Edits to an antibody Fv modelled against a HicB family antitoxin

Target, a type II toxin-antitoxin system HicB family antitoxin (possibly a single domain of it): MPKHYQLTAIIEREGDAYVALCPELDVASQGDTIEQARENLKEALQLFLEEASSVEIQERLHDEVLITRLDIAV

Starting Fv: VH: EVQLVESGGGLVQPGGSLRLSCAASGFNFRYVRMHWVRQAPGKGLEWVASINIYFGKTYYADSVKGRFTISADTSKNTAYLQMNSLRAEDTAVYYCARADILAEGGAEPMDYWGQGTLVTVSS VL: DIQMTQSPSSLSASVGDRVTITCRASQSVASYLAWYQQKPGKAPKLLIYSASSLQSGVPSRFSGSRSGTDFTLTISSLQPEDFATYYCQQSFYSPRTFGQGTKVEIK

A model of the two together, with the target as the first chain:
């Protein structure tokens, strides 16, 4: 059966491009559009997960990751 | 243009401490990994430590783990290596190097290096 | 830790020779392999990244290739300025690891 991983992508605009960052596996990528940056990150993560040892993967993963945005007034 | 300037090297007795600095300029000090790489006299390159500036995640060689601490101050575009409990075998030229974490395919070569700072640990 | 084993440790060659240096990883590092050149008293200089991509400003006589866990740096026609020590380095895992170096000397 194929293995599935739920990983975080943080996408930020940087000038005329977008950066995509995965904190769990310490991998980043970029692209000219949000979708391109996301797909490039996915491709890099797939390569890492295909090549890395299961011990390395387990050492980096967390059981639960919750991400949200907070609206803070100052 | 990219520049990395190391400082803080010198002569120190065994058991002593030093703090190295790597002042960076000419690039966005946000999407990079900073490395310290050392070279003992007449020897090859040995990776020492790295920090992902964006996430703040640090990594160490086993030979320095527990004794050395890598850090960065993004307001000063500077990476640091705090070296404690120094030993004679820590004697080396210490280079700082940069890797772009946005490199295609995730490779991250060390594409820019400083000129190094000499650390001598001797009685 | 990933061990990077370079071969040979040193070699002697003449200007114009084809030089081949190999680097073997102890396990897969994908194509996350770089080659550096270092001259005495100088910092290393990136030559090849991603196993086979030539860094900007590096002469085209340098090339890199991958076959599984075996990586090769080739200098197609050795020049006087190419006498140096060459290092491979993997960037797939932390810790990053360097090969022990290959010194290229004039014959």
């Amino acid at each position: 059966m194929p293995k599935h991983y739920q990983l975080t992508a943080i996408i930020e605009r940087e000038g005329d491009a977008y950066v995509a960052l995965c904190p769990e596996l310490d991998v980043a990528s970029q692209g000219d559009t949000i979708e391109q940056a996301r797909e490039n990150l996915k491709e890099a993560l797939q390569l890492f997960l295909e090549e890395a040892s299961s011990v390395e993967i387990q050492e980096r993963l967390h059981d639960e990751v919750l991400i949200t945005r907070l609206d803070i007034a100052v | 243009e990219v520049q990395l300037v190391e400082s803080g090297g010198g002569l120190v007795q065994p058991g002593g401490s030093l703090r190295l600095s790597c002042a960076a300029s000419g690039f966005n000090f946000r999407y990079v990994r900073m490395h310290w790489v050392r070279q003992a006299p007449g020897k090859g390159l040995e990776w020492v430590a790295s920090i992902n500036i964006y996430f703040g995640k640090t990594y160490y060689a086993d030979s320095v783990k527990g004794r050395f601490t890598i850090s960065a101050d993004t307001s000063k575009n500077t990476a640091y290596l705090q070296m404690n409990s120094l030993r004679a075998e820590d004697t080396a030229v210490y280079y700082c190097a940069r890797a772009d974490i946005l490199a295609e395919g995730g490779a991250e070569p060390m594409d820019y290096w400083g000129q190094g700072t000499l650390v001598t640990v001797s009685s | 830790d990933i061990q990077m084993t370079q071969s040979p440790s040193s070699l002697s060659a003449s200007v114009g020779d084809r030089v081949t240096i190999t680097c073997r990883a102890s396990q897969s590092v994908a194509s996350y392999l770089a080659w550096y050149q270092q001259k005495p008293g100088k910092a290393p200089k990136l030559l090849i990244y991603s196993a086979s991509s030539l860094q900007s400003g590096v002469p085209s006589r340098f090339s890199g290739s991958r076959s599984g866990t075996d990586f090769t740096l080739t200098i197609s026609s050795l020049q006087p300025e190419d006498f140096a020590t060459y290092y491979c380095q993997q960037s797939f895992y932390s810790p990053r690891t360097f090969g022990q170096g290959t010194k290229v000397e004039i014959k």

The site spans strands, a loop and a helical stretch of the target, and mixes acidic and hydrophobic side chains. VH covers the strand side, with polar contacts to target E12, E14, D26 and Q30 and packing against target V19, L21 and A28. VL lies on the helical side, around target L47, F48, E51 and E56.

All structures and binding effects described here are predictions, and none has been measured. Fv residues carry the label VH or VL and are numbered sequentially along each chain. Each design is built on and compared with the incumbent, the best design up to that point.

Design 1. VL P95K replaces a CDR-L3 proline that has no steady contact with the target. The edit is predicted to be strongly advantageous, and this design becomes the incumbent. The lysine only grazes target E59, but its neighbors gain backbone hydrogen bonds, VL F92 with target R60 and VL S94 with target E56. VH Y59 also gains packing against target D26. The benefit may therefore come from a better-seated loop, helped by a positive charge near an acidic patch.

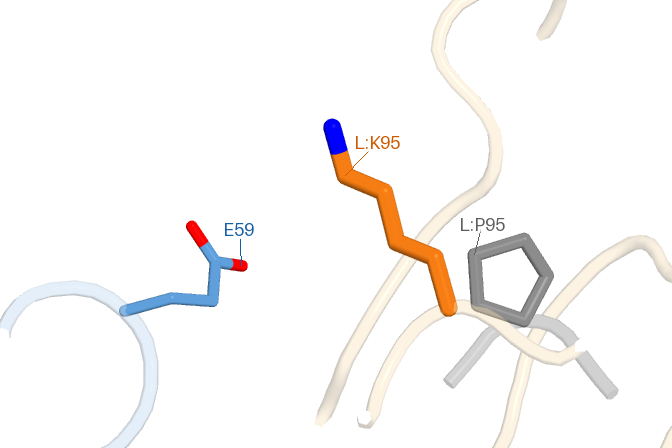
VL P95K near target E59, with the old side chain in gray, the new one in orange and target residues in blue. Here and below, any dashes link polar atoms that lie close in one sampled model; some don't hold up in repeat predictions, and the text doesn't count them.

Design 2. In CDR-H2, VH F55M alters a residue whose ring rests on target L21, C22 and P23. The result is computed to be unfavorable. Methionine keeps target L21 and P23 and reaches D26 but leaves C22, while VH N52 stops packing against target D26. A flat, rigid ring probably covers this patch better than a flexible chain does.

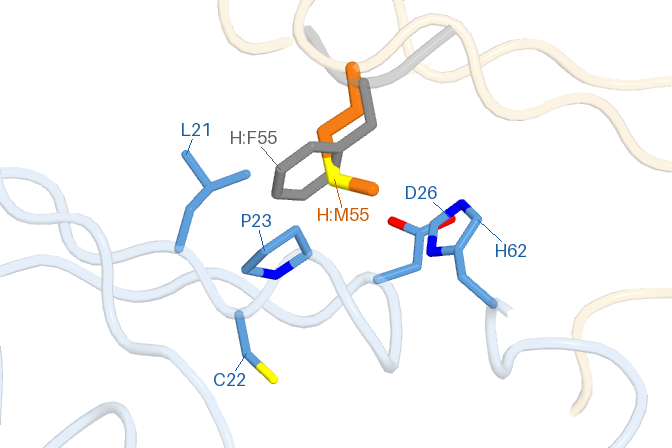
VH F55M with target L21, C22, P23, D26 and H62.

Design 3. VL F92P changes a CDR-L3 residue that packs against target F48, E51 and A52 and hydrogen-bonds through its backbone to target R60. The prediction is that this is severely damaging. Proline retains the backbone bond but none of the packing. VL A30 and VL Y32 also lose target L47, and VH Y59 loses its packing on target D26. The phenyl ring appears to anchor VL against the helix.

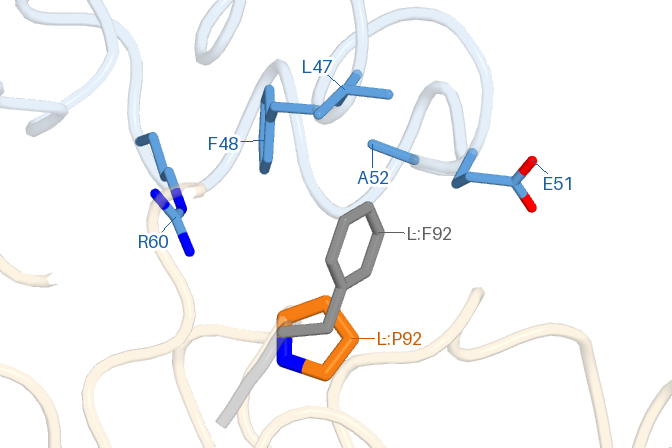
VL F92P with target L47, F48, E51, A52 and R60.

Design 4. The adjacent CDR-L3 tyrosine hydrogen-bonds to the backbone of target S53 and lies against target E56. Its edit, VL Y93R, is computed to be highly unfavorable. The complex has no reliable modelled arrangement, so the arginine's contacts cannot be described and the cause stays open. An acidic neighbor is evidently not enough to justify a positive charge.

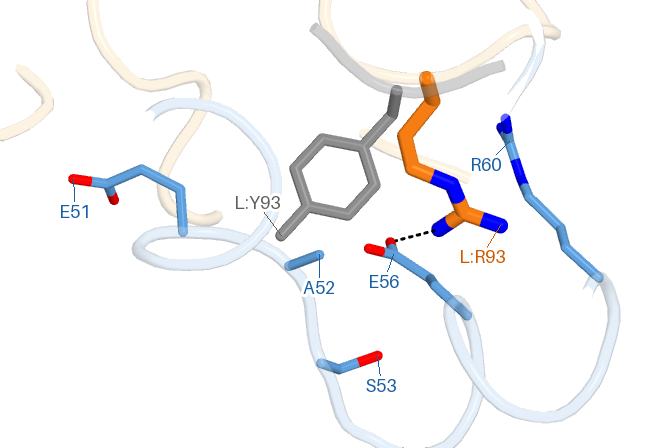
VL Y93R with target E51, A52, S53, E56 and R60.

Design 5. VL K95W puts tryptophan in place of the lysine that grazes target E59. A large, damaging effect is predicted, and lysine stays. Tryptophan makes only marginal contact with target E56. VL F92 loses its backbone bond to target R60, and VL S94 loses its hydrogen bonding to target E56. Removing proline thus seems insufficient to explain design 1: the charge or slender shape of lysine probably matters too.

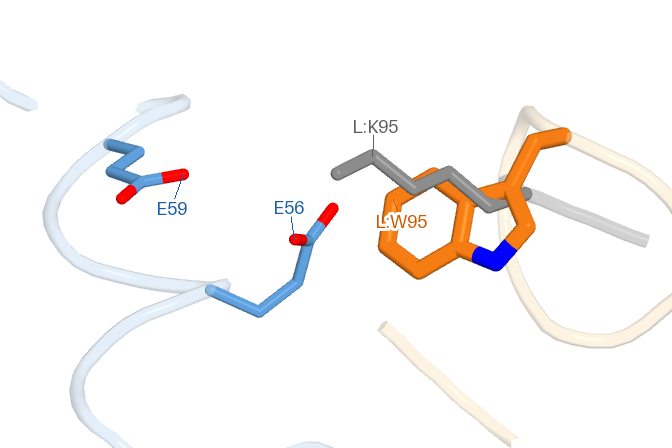
VL K95W with target E56 and E59.

Design 6. VL Y32A removes a CDR-L1 ring that leans on target L47. The edit is predicted to be tolerated, with no clear gain, so the incumbent stands. Alanine has no lasting target contact, while VH K57 picks up a hydrogen bond to the backbone of target R60. Either the tyrosine contributes little or the new bond offsets its loss.

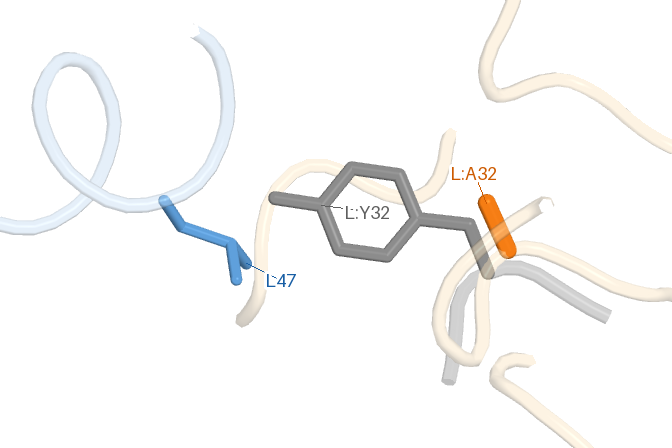
VL Y32A with target L47.

Design 7. VH N28R lengthens and charges a CDR-H1 residue that hydrogen-bonds to target E14. The computed effect is neutral, and the edit is not kept. Arginine packs against target E14 and forms a salt bridge with it. If this pair is exposed to solvent, the cost of shedding water and ordering a long side chain could cancel the added attraction.

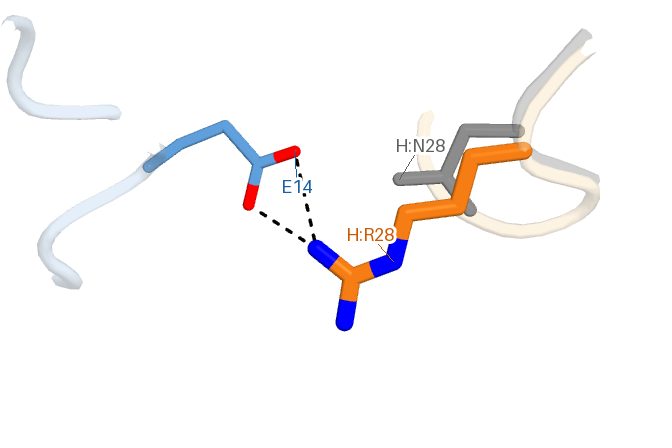
VH N28R with target E14.

Design 8. VL F92W enlarges the ring that sits on target F48, E51 and A52. This is predicted to be very damaging. Tryptophan keeps target F48 and E51 and the backbone bond to R60, but trades A52 for L47. VL A30 and VL Y32 lose target L47, and VL Y93 loses its bond to target S53. The larger ring seems to displace its neighbors, which, together with design 3, suggests a close fit for phenylalanine.

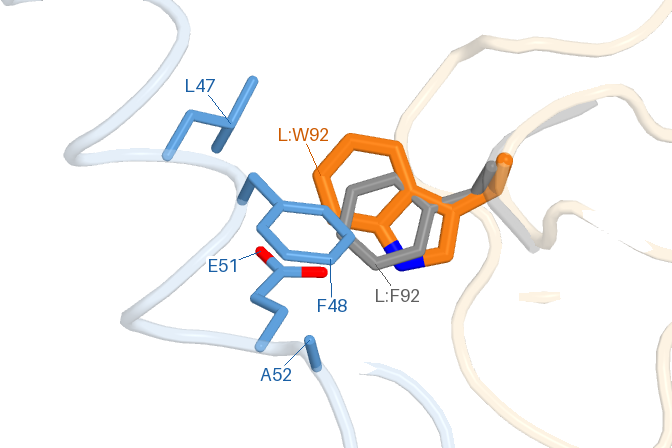
VL F92W with target L47, F48, E51 and A52.

Design 9. VH R33A truncates the CDR-H1 arginine that forms a salt bridge with target D26. The outcome is computed to be strongly unfavorable, and the complex can no longer be modelled with confidence. Target D26 also accepts hydrogen bonds from VH N52 and VH Y59 in the incumbent, so the arginine plausibly supplies the countercharge for an enclosed carboxylate.

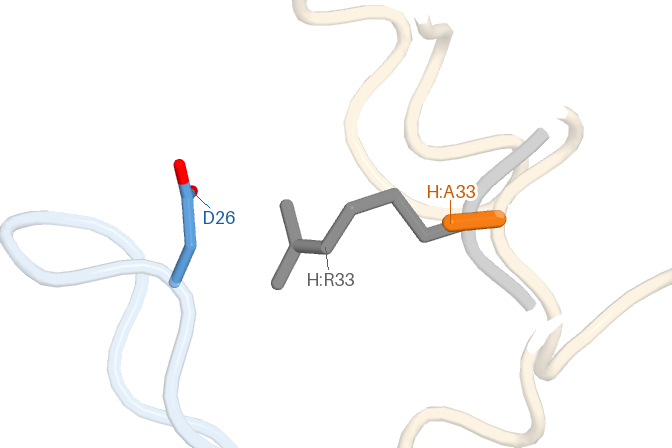
VH R33A with target D26.

Design 10. VH R33N replaces the same partner of target D26 with a neutral amide. Here too the predicted effect is severely damaging. Asparagine makes no persistent target contact, VH N52 lets go of target D26, and VH Y59 no longer packs against it. VH K57 now pairs with target D26 and bonds to the backbone of target P23, and VL R66 pairs with target E51, but these gains do not compensate. VH position 33 appears to need the reach and charge of arginine.

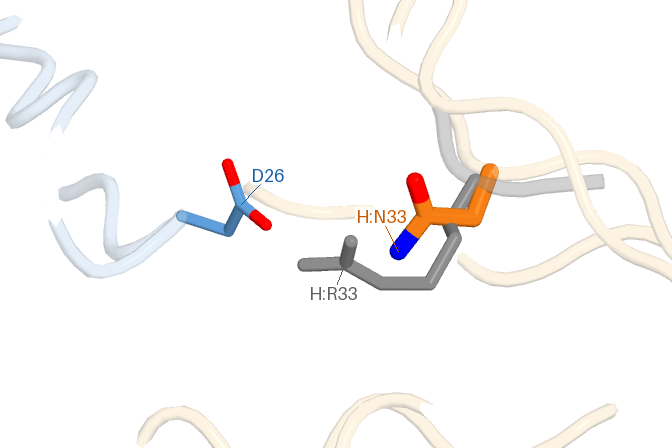
VH R33N with target D26.

Design 11. In CDR-H3, VH L102T changes a leucine that lies across target V19, A28, S29 and Q30 and makes a backbone hydrogen bond to Q30. Threonine is predicted to be tolerated, with no advantage over the incumbent, which is retained. It gives up target A28, keeps the other contacts and adds a side-chain hydrogen bond to target Q30. The polar gain may balance the lost packing.

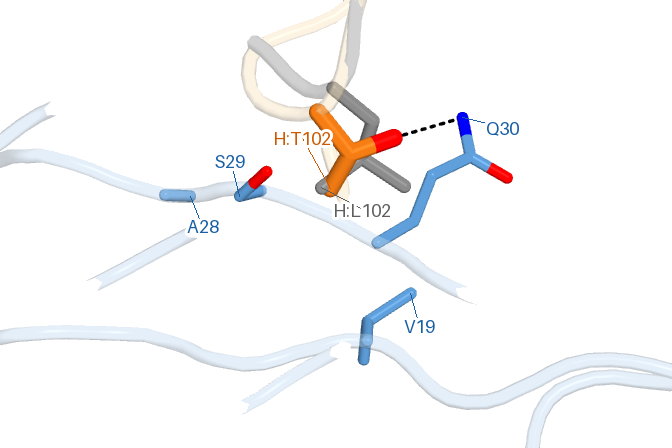
VH L102T with target V19, A28, S29 and Q30.

Design 12. VH I101Y enlarges the preceding CDR-H3 residue, which touches target A28. The edit is computed to be unfavorable. Tyrosine spreads over target V19, L21 and A28, and further packing appears between VH N28 and target E14, VH Y31 and target E12, and VH F55 and target I10. However, VH Y31 loses target L21, and VH L102 loses both target S29 and its backbone bond to target Q30. The ring probably crowds out contacts worth more than those it brings.

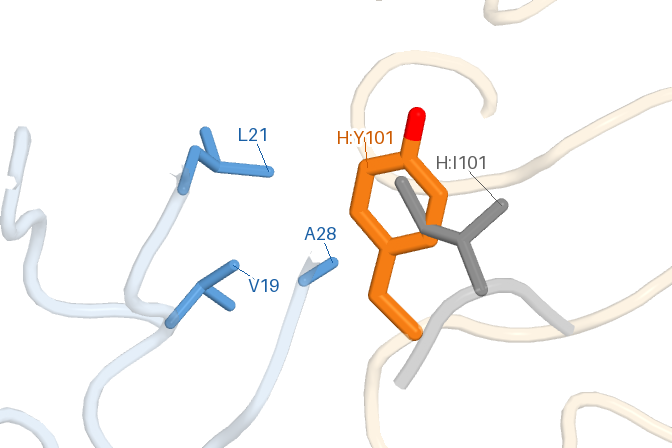
VH I101Y with target V19, L21 and A28.

Design 13. VL Y93A strips away the ring that lies against target E56 and bonds to the backbone of target S53. The design is predicted to bind about as well as the incumbent, so the edit is tolerated but not adopted. Alanine only brushes target E56 and R60, and VL A30 loses target L47. The tyrosine's contacts look dispensable, which suggests that the result of design 4 arises from the arginine itself.

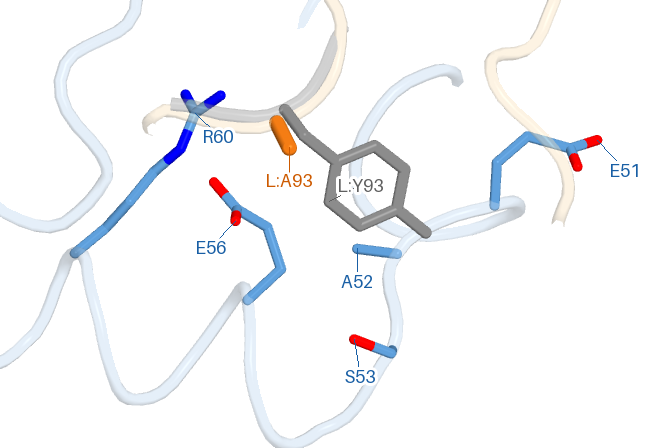
VL Y93A with target E51, A52, S53, E56 and R60.

Design 14. VL Y93N places a small polar side chain at the same position beside target S53 and E56. It is computed to be highly unfavorable. Asparagine makes only faint contact with target E56, VL A30 and VL Y32 both leave target L47, and VL F92 loses its backbone bond to target R60. Asparagine may shift the loop in a way that alanine does not, although the contacts do not show why.

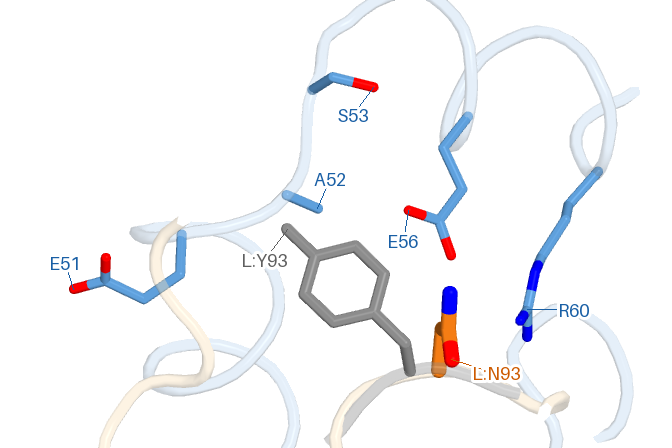
VL Y93N with target E51, A52, S53, E56 and R60.

Design 15. VH K57R exchanges a CDR-H2 lysine that hydrogen-bonds to the backbone of target E59. The edit is predicted to be advantageous, and this design becomes the incumbent. Arginine hydrogen-bonds instead to the backbones of target P23 and R60 and to target H62, and packs against target D26, R60 and H62. Since the charge is unchanged, the gain likely comes from the broad guanidinium group, which can bridge separate stretches of the target.

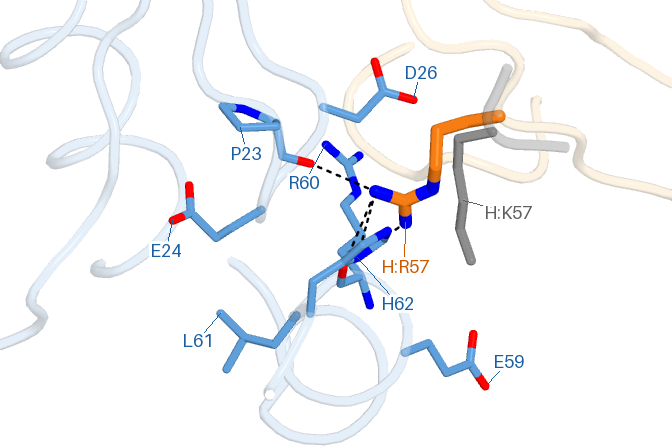
VH K57R with target P23, E24, D26, E59, R60, L61 and H62.

Design 15 is the best overall, carrying VL P95K and VH K57R. Its interface is modelled with confidence, and it is predicted to bind far better than the starting Fv.

Final Fv: VH: EVQLVESGGGLVQPGGSLRLSCAASGFNFRYVRMHWVRQAPGKGLEWVASINIYFGRTYYADSVKGRFTISADTSKNTAYLQMNSLRAEDTAVYYCARADILAEGGAEPMDYWGQGTLVTVSS VL: DIQMTQSPSSLSASVGDRVTITCRASQSVASYLAWYQQKPGKAPKLLIYSASSLQSGVPSRFSGSRSGTDFTLTISSLQPEDFATYYCQQSFYSKRTFGQGTKVEIK

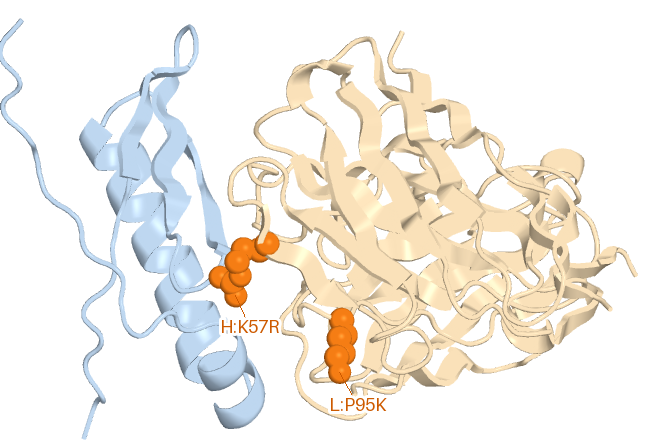
The whole final complex, with the target in pale blue, the Fv in pale orange and the side chains that differ from the start as orange spheres.

Against this target, the predictions favor arginine at VH 33 to pair with target D26, and arginine at VH 57 to link target P23, R60 and H62. They favor phenylalanine at VL 92 against target F48, E51 and A52, and at VH 55 over target L21 to P23. Lysine is preferred at VL 95, where it accompanies backbone bonds from CDR-L3 to target E56 and R60. The hydrogen bonds and salt bridge from VH R30, Y31 and Y54 to target E12 are present in both the starting and final designs, but their value is untested.

The predictions allow asparagine or arginine at VH 28, leucine or threonine at VH 102, and tyrosine or alanine at VL 32 and VL 93, with each edit tested singly. They disfavor neutral, short side chains at VH 33, methionine at VH 55, proline at VL 92, and arginine or asparagine at VL 93. They also disfavor larger aromatic rings at VL 92, VL 95 and VH 101, where added bulk comes with the loss of neighboring contacts.